The target is a STAS domain-containing protein from Actinoplanes. The site spans a strand, the loop that follows it and a neighboring helix, combining a hydrophobic patch with exposed acidic side chains.

Target sequence: MQHHQEELTISAEETGLREVLVRISGELDIRTSSALLGALGTMLADDDVLLLRLDLSDVRFCDHAGLRALHALGEAAGPDRVRIVAAHSSVDTILRLCRIPAFLGHTPPNGDLPGPFGRPRAGVAERSREGT

Starting nanobody (VHH): EVQLVESGGGVVQPGGSLRLSCAASGFSISSYVMYWYRQAAGIERELIAAIATDGTTAYVDSVKGRFTISRDNSENTMYLQMNSLRAEDTGLYYCARYEYIISGDHVGKGYIWGQGTLVTVSS

Folding the sequences together gives this model.
Amino acid sequence: MQHHQEELTISAEETGLREVLVRISGELDIRTSSALLGALGTMLADDDVLLLRLDLSDVRFCDHAGLRALHALGEAAGPDRVRIVAAHSSVDTILRLCRIPAFLGHTPPNGDLPGPFGRPRAGVAERSREGT
Amino acid sequence: EVQLVESGGGVVQPGGSLRLSCAASGFSISSYVMYWYRQAAGIERELIAAIATDGTTAYVDSVKGRFTISRDNSENTMYLQMNSLRAEDTGLYYCARYEYIISGDHVGKGYIWGQGTLVTVSS
């Protein structure tokens, strides 16, 4: 069997004038980040593309290396060029573990946050609603 | 099968009007940015109008105020209303969309075209 069940799949479609929706599925980590950066970088280099909207709702695994790749893409592209419009819970989990409250326009859903030292305490989630 | 079929072209006098239709099958036009192109004899196809999924439209300067792009999602059909037609509007009119073709880190664009419908503006 030559199929790798842990592959990253990327598809894209233009949905707004100078906007591209990119659907990403599978696993986002050190093994898959080069292809992701290459494909998305090529789209961002097109002067007719102002915004990549990333749908990560089928990214069933994401680790710190995957997150670094997305951060690097956003930094290289410049402000307001890359935006996450949907995310799988695996993406929300790594963002919470890294204590990142917002990332490329995405805020993980409100809920009990894991404490840095284990289980959450009662009432902690209520104070985390106060974003700017 | 994904297909686009243009219709509504014809012969009109300067100042006249035509309405072109672009019937789509195999996909929903509500999910894509749709385009009208035209091609005059001896010239490359040129983009003239676009409509985004949210209804936002754009036009080249030569047709602004005279042409209107629209769509009817229930009929899966896009339209181009052409008013105040001029001799330089003569040409073959195509509707189009494109899709990205992604393989590894390589990205290309694949266009889907209709067959074209001929508009002739002659006095």

All structures and binding outcomes here were computed by a structure prediction model, and none was measured experimentally. Numbering is sequential along each chain and follows no antibody scheme.

In the starting model, CDR1 and CDR2 lay along target residues Glu14 to Leu17, while CDR3 reached across to the target helix around Ala39 and Met43. Each variant was made from, and compared with, the best design at that point, called the parent sequence.

## Variant 1: positions 52, 57 and 58

Valine in place of Ala52, with isoleucine in place of both Thr57 and Ala58, was predicted to be strongly deleterious. In the parent's CDR2, Ala52 had rested against target Gly16 and Leu17, while the other two only grazed Leu17. The variant could not be placed reliably on the target. Crowding at position 52 was plausible, but the edits were not separated.

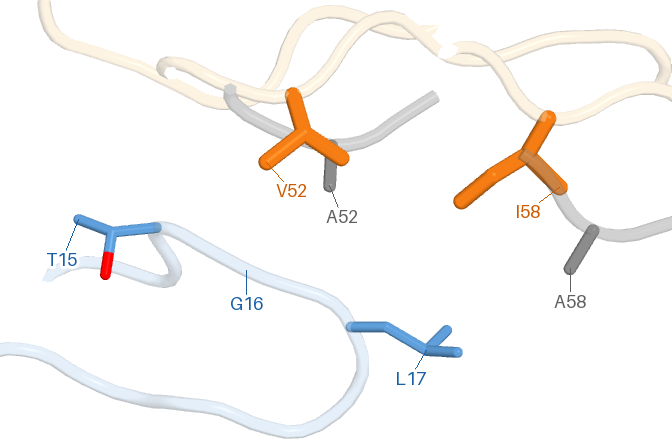
Valine in place of Ala52 and isoleucine in place of Ala58, with old side chains gray, new ones orange, and target Thr15, Gly16 and Leu17 blue. In every panel, a dashed line is a polar contact in that particular model; the discussion ignores those that don't recur across predictions.

## Variant 2: position 31

Histidine in place of Ser31, in CDR1, was predicted to be neutral and was not kept. Serine had brushed target Glu13. The larger ring also reached Glu14 and Thr15, but just as lightly, as might suit a position at the rim. Elsewhere, binder Tyr98 lost its hydrogen bond to target Glu14.

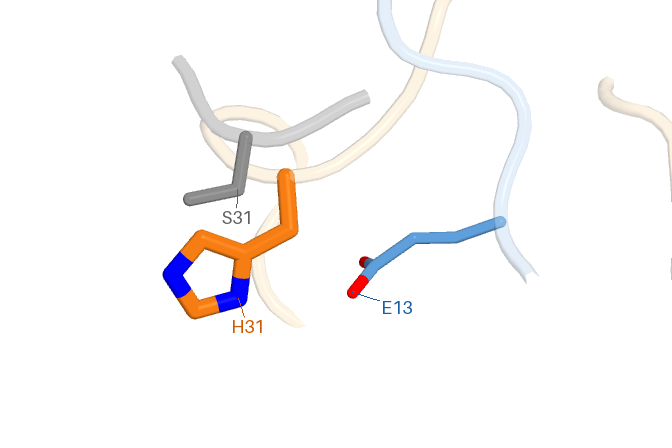
Histidine in place of Ser31, beside target Glu13.

## Variant 3: positions 29, 53 and 58

Leucine in place of Ile29, serine in place of Thr53 and glutamate in place of Ala58 together gave a predicted gain, and this became the parent sequence. In CDR2, Glu58 leaned on target Leu17 and formed a salt bridge with target Arg18. Ser53 kept the hydrogen bonds to the backbone of target Thr15 but gave up threonine's packing there. Position 29, in CDR1, made no lasting contact before or after. Binder Tyr32 also settled against target Glu13, while binder Tyr98 lost its hydrogen bond to Glu14. No single edit could be credited.

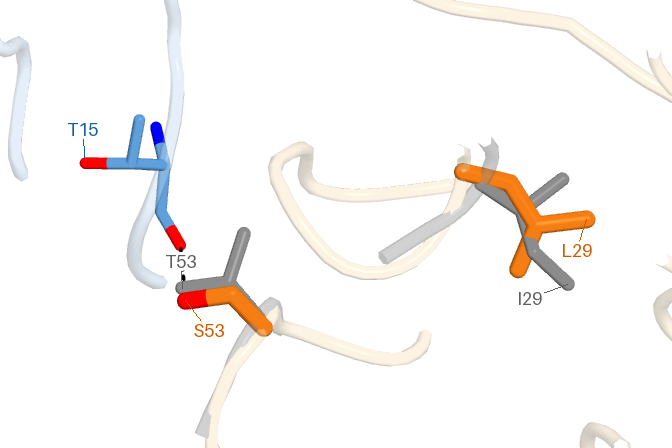
Serine in place of Thr53 and leucine in place of Ile29, with target Thr15.

## Variant 4: position 100

With phenylalanine in place of Tyr100, in CDR3, the nanobody was predicted to bind far worse. The tyrosine had covered target Ala12, Val20 and Met43, and removing its hydroxyl left no dependable model of the complex. The contacts did not explain this, since the hydroxyl had shown no hydrogen bond to the target.

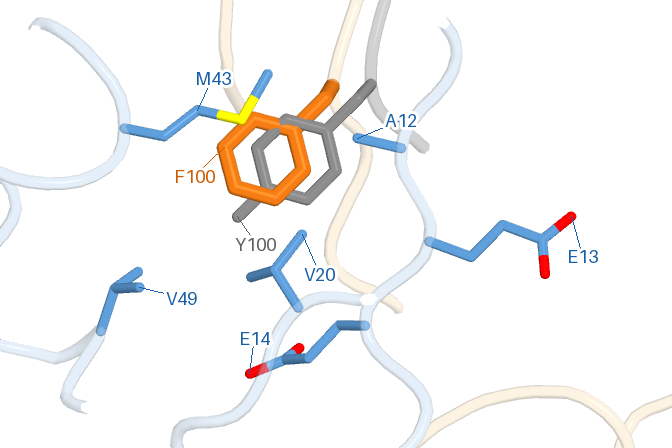
Phenylalanine in place of Tyr100, with target residues including Ala12, Val20 and Met43.

## Variant 5: position 104

Leucine in place of Gly104, further along CDR3, was expected to hurt. Glycine had skimmed target Ala35 and Ala39, and leucine made firmer contact with Ala35. Binder Tyr98 regained its hydrogen bond to target Glu14, but CDR1 loosened: Tyr32 left target Glu13, and Val33 lost its backbone hydrogen bond with target Glu14 and its packing on Thr15. Added bulk against the helix may have shifted the binder along the strand.

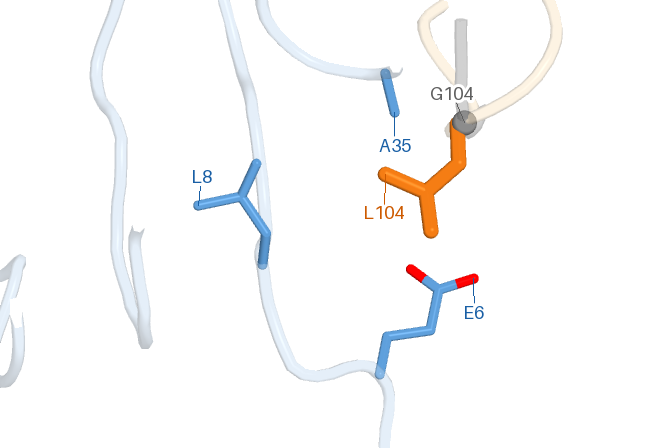
Leucine in place of Gly104, with target Glu6, Leu8 and Ala35.

## Variant 6: position 107

A large predicted loss followed from leucine in place of Val107. This CDR3 valine had nestled among Ala39, Thr42 and Met43 of the target helix, whereas the leucine variant found no convincing binding mode. Leucine is also hydrophobic but is longer and branches further out, so the problem was probably shape.

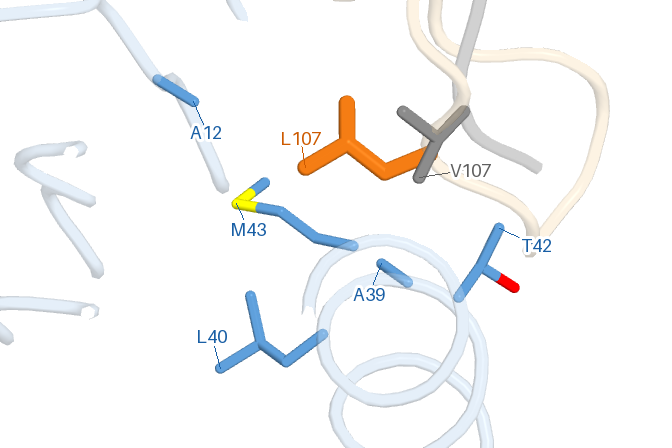
Leucine in place of Val107, with target residues including Ala39, Thr42 and Met43.

## Variant 7: position 99

Glutamine in place of Glu99 was computed to be favorable and was carried forward. Neither residue at this CDR3 position made a persistent contact with the target, so the contacts offered no explanation. Removing a negative charge may have eased the approach to an acidic site, or altered the loop's preferred conformation.

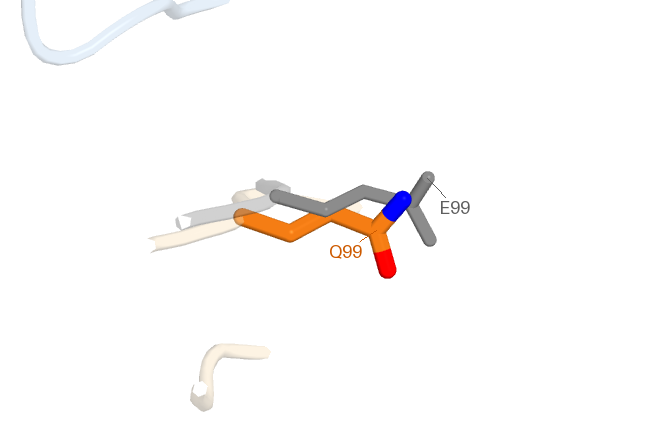
Glutamine in place of Glu99, with no target residue near enough to draw.

## Variant 8: position 35

Asparagine in place of Tyr35, in CDR1, was expected to hurt badly. Tyrosine had both lain against target Glu14 and hydrogen-bonded to it, and without it the binder's placement became uncertain. Asparagine can also donate a hydrogen bond, but it was probably too short to reach the carboxylate.

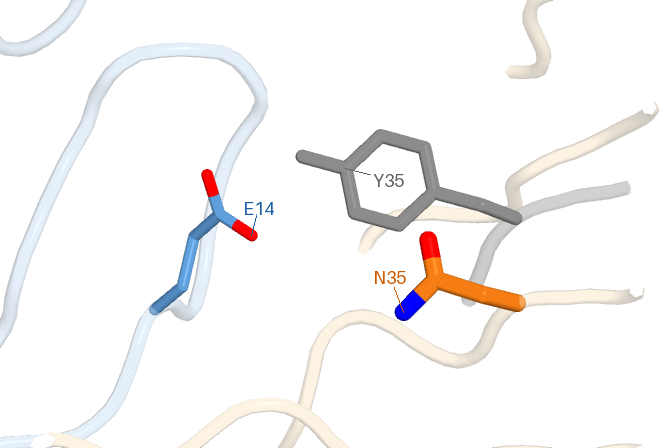
Asparagine in place of Tyr35, with target Glu14.

## Variant 9: position 98

Histidine in place of Tyr98, near the start of CDR3, was computed to be unfavorable. It preserved tyrosine's packing against target Glu14 and added a hydrogen bond to it, while binder Val33 lost contact with target Leu17. An extra hydrogen bond need not pay for itself, because both partners must first shed water, and that may have applied here.

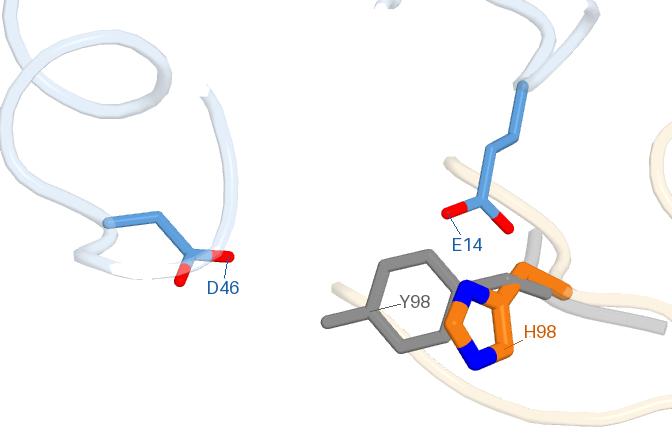
Histidine in place of Tyr98, with target Glu14 and Asp46.

## Variant 10: positions 33, 98 and 104

Isoleucine in place of Val33, valine in place of Tyr98 and arginine in place of Gly104 were together predicted to be severely deleterious. Binder Val33 had fitted along target Glu14 to Leu17, Tyr98 had rested on Glu14, and Gly104 had just met the helix. No reliable complex emerged. Extra bulk at 33 or 104 could have interfered, but the blame could not be assigned.

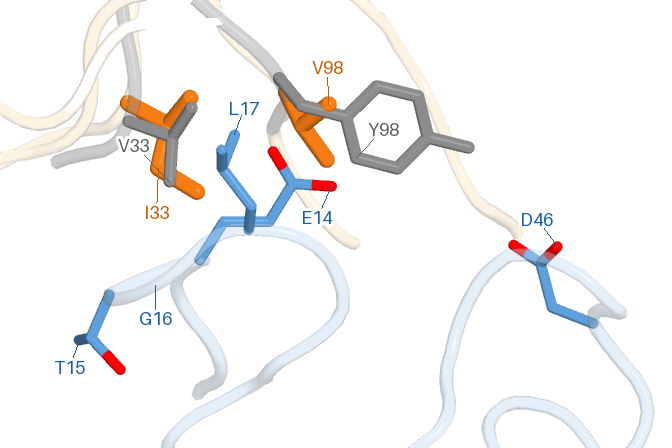
Isoleucine in place of Val33 and valine in place of Tyr98, with target Glu14 to Leu17 and Asp46.

## Variant 11: positions 53, 100 and 109

Combining valine in place of Ser53, phenylalanine in place of Tyr100 and glycine in place of Lys109 brought a large predicted loss. The parent's residues had supplied, respectively, hydrogen bonds to target Thr15, cover for the hydrophobic patch and a salt bridge to target Asp46. The variant had no trustworthy pose. Phenylalanine alone had already been very damaging, so this said little about the other two edits.

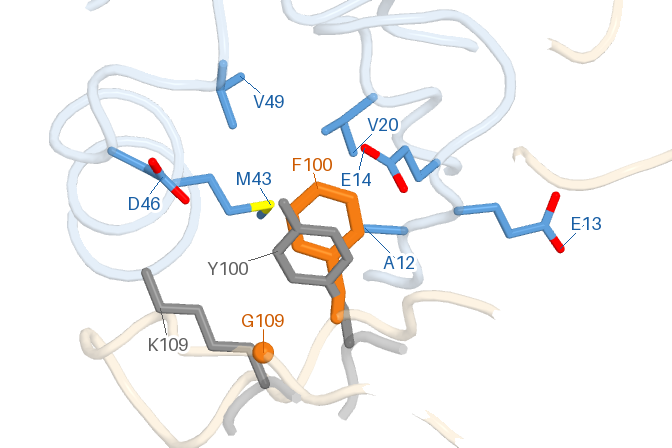
Phenylalanine in place of Tyr100 and glycine in place of Lys109, laid onto the parent's pose near target Ala12, Val20, Met43 and Asp46.

## Variant 12: position 98

Isoleucine in place of Tyr98 was predicted to be beneficial and joined the parent sequence. Where tyrosine had pressed against target Glu14, isoleucine scarcely reached it. Taken with the histidine result, this suggested that position 98 did not need to engage the glutamate. A β-branched residue may instead have steadied the base of CDR3.

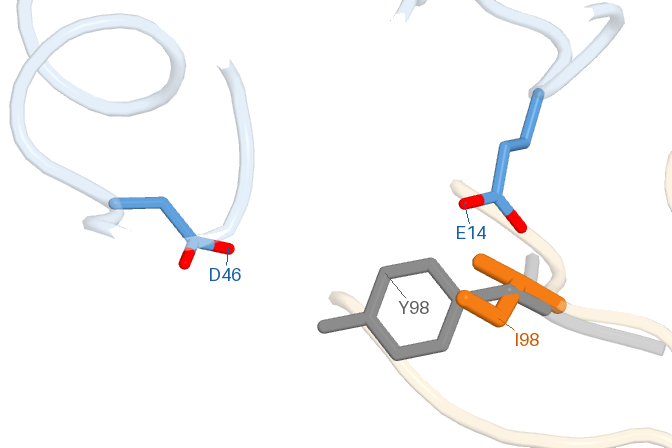
Isoleucine in place of Tyr98, with target Glu14 and Asp46.

## Variant 13: position 58

Valine in place of Glu58 was computed to be about neutral, so glutamate stayed. Valine still lay against target Leu17, but the salt bridge to target Arg18 disappeared, as did binder Ala52's contact with Leu17. The charge pair thus seemed dispensable, as salt bridges exposed to water often are.

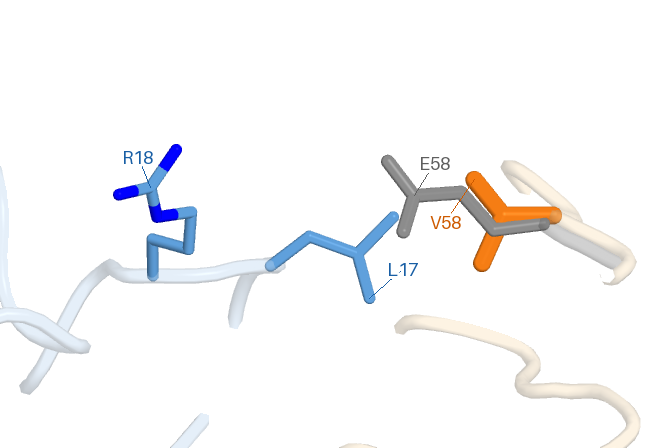
Valine in place of Glu58, with target Leu17 and Arg18.

## Variant 14: position 100

Phenylalanine in place of Tyr100, now in a parent sequence carrying Ile98 and Gln99, was predicted to bind worse. The penalty was milder than in variant 4, and the complex remained interpretable. The ring kept target Ala12 and Val20 but exchanged Met43 for Glu13. The hydroxyl may have helped orient the ring toward the helix.

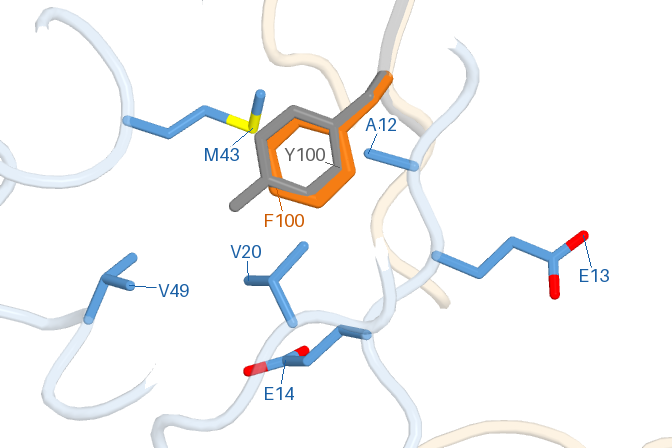
Phenylalanine in place of Tyr100, with target residues including Ala12, Glu13, Val20 and Met43.

## Variant 15: position 35

Phenylalanine in place of Tyr35 was computed to be highly unfavorable. The ring still lay against target Glu14 but could no longer hydrogen-bond to it. Binder Tyr100 picked up packing and a hydrogen bond with that glutamate. Meanwhile, binder Val33 lost its backbone bond to Glu14 and its contact with target Gly16, and binder Tyr32 left target Glu13. Together with the asparagine result, this pointed to a precisely placed hydroxyl holding CDR1 in register.

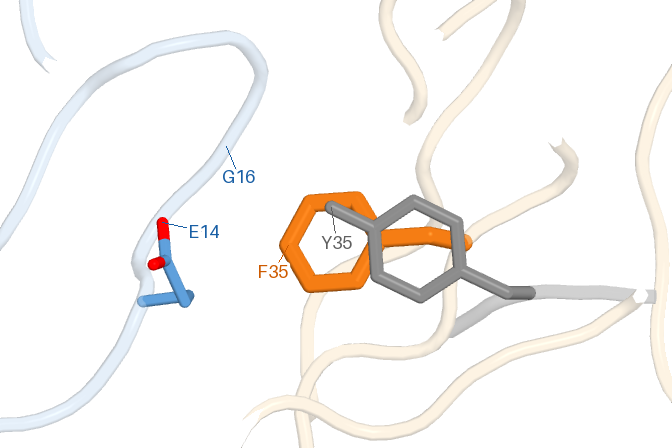
Phenylalanine in place of Tyr35, with target Glu14 and Gly16.

## Variant 16: position 100

Isoleucine in place of Tyr100 produced a steep predicted loss. Tyrosine had spanned target Ala12, Val20 and Met43, whereas this variant could not be positioned with confidence. Hydrophobicity alone was apparently insufficient, since neither isoleucine nor phenylalanine matched the longer, polar-tipped ring.

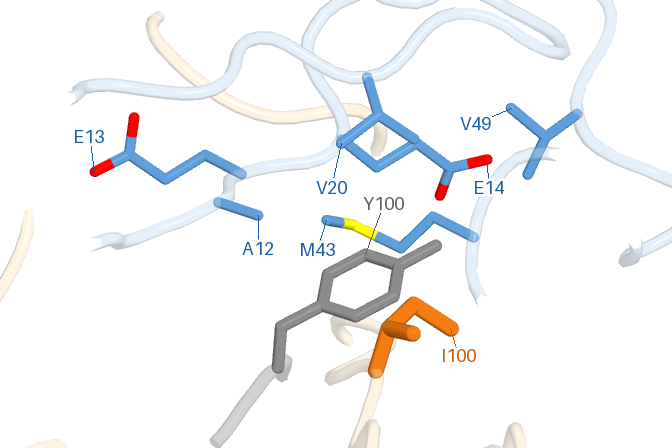
Isoleucine in place of Tyr100, laid onto the parent's pose near target Ala12, Val20 and Met43.

## Variant 17: position 33

With asparagine in place of Val33, in CDR1, the design was predicted to bind much worse. The amide formed hydrogen bonds to target Glu14 and the backbone of Gly16, and contact with Glu14 and Leu17 persisted. However, packing on target Thr15 and Gly16 was lost, along with the backbone pairing of binder positions 33 and 53 with Glu14 and Thr15. Binder Asp105 also left target Ala35. The new polar bonds seemed a poor trade for close main-chain pairing.

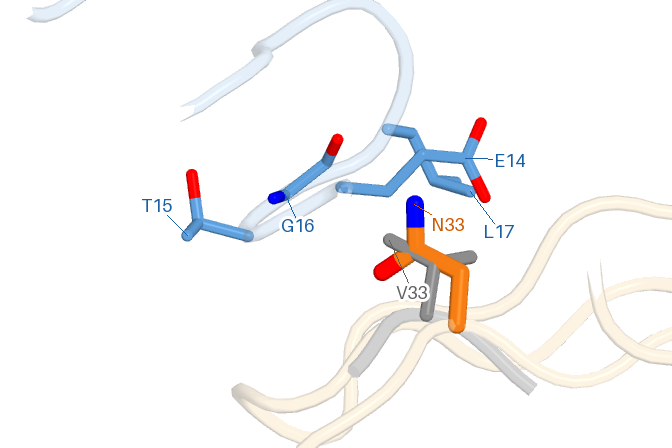
Asparagine in place of Val33, with target Glu14 to Leu17.

## What this target wants

The best design was variant 12, predicted to bind far better than the start. It carried Leu29, Ser53, Glu58, Ile98 and Gln99, and its interface was modelled with confidence.

Final sequence: EVQLVESGGGVVQPGGSLRLSCAASGFSLSSYVMYWYRQAAGIERELIAAIASDGTTEYVDSVKGRFTISRDNSENTMYLQMNSLRAEDTGLYYCARIQYIISGDHVGKGYIWGQGTLVTVSS

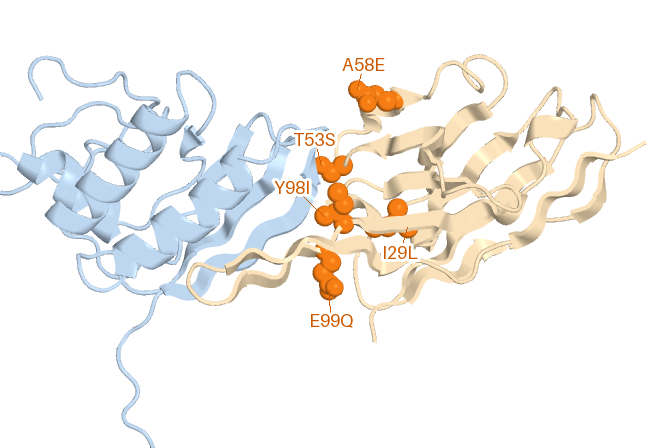
The final complex, with the target pale blue, the binder pale orange and side chains that differ from the start as orange spheres.

Along the target strand, the predictions favored backbone pairing with Glu14 and Thr15, supplied by binder Val33 and Ser53. They preferred a compact nonpolar side chain at binder position 33 and a tyrosine at 35 whose hydroxyl reached target Glu14. Across the hydrophobic patch and helix, they favored tyrosine at binder position 100 and valine at 107. Binder Ile102 on target Ile10 and Ser11, and binder Lys109 paired with target Asp46, extended the interface, though neither was tested alone.

At the base of CDR3, the predictions preferred isoleucine at 98 and uncharged glutamine at 99, despite little direct contact, while binder positions 31 and 58 tolerated the single edits tried. They argued against removing the hydroxyl at 35 or 100, putting a polar residue at 33 and adding bulk at 104 or 107. Above all, they disfavored new side-chain contacts that came at the cost of backbone pairing with the target strand.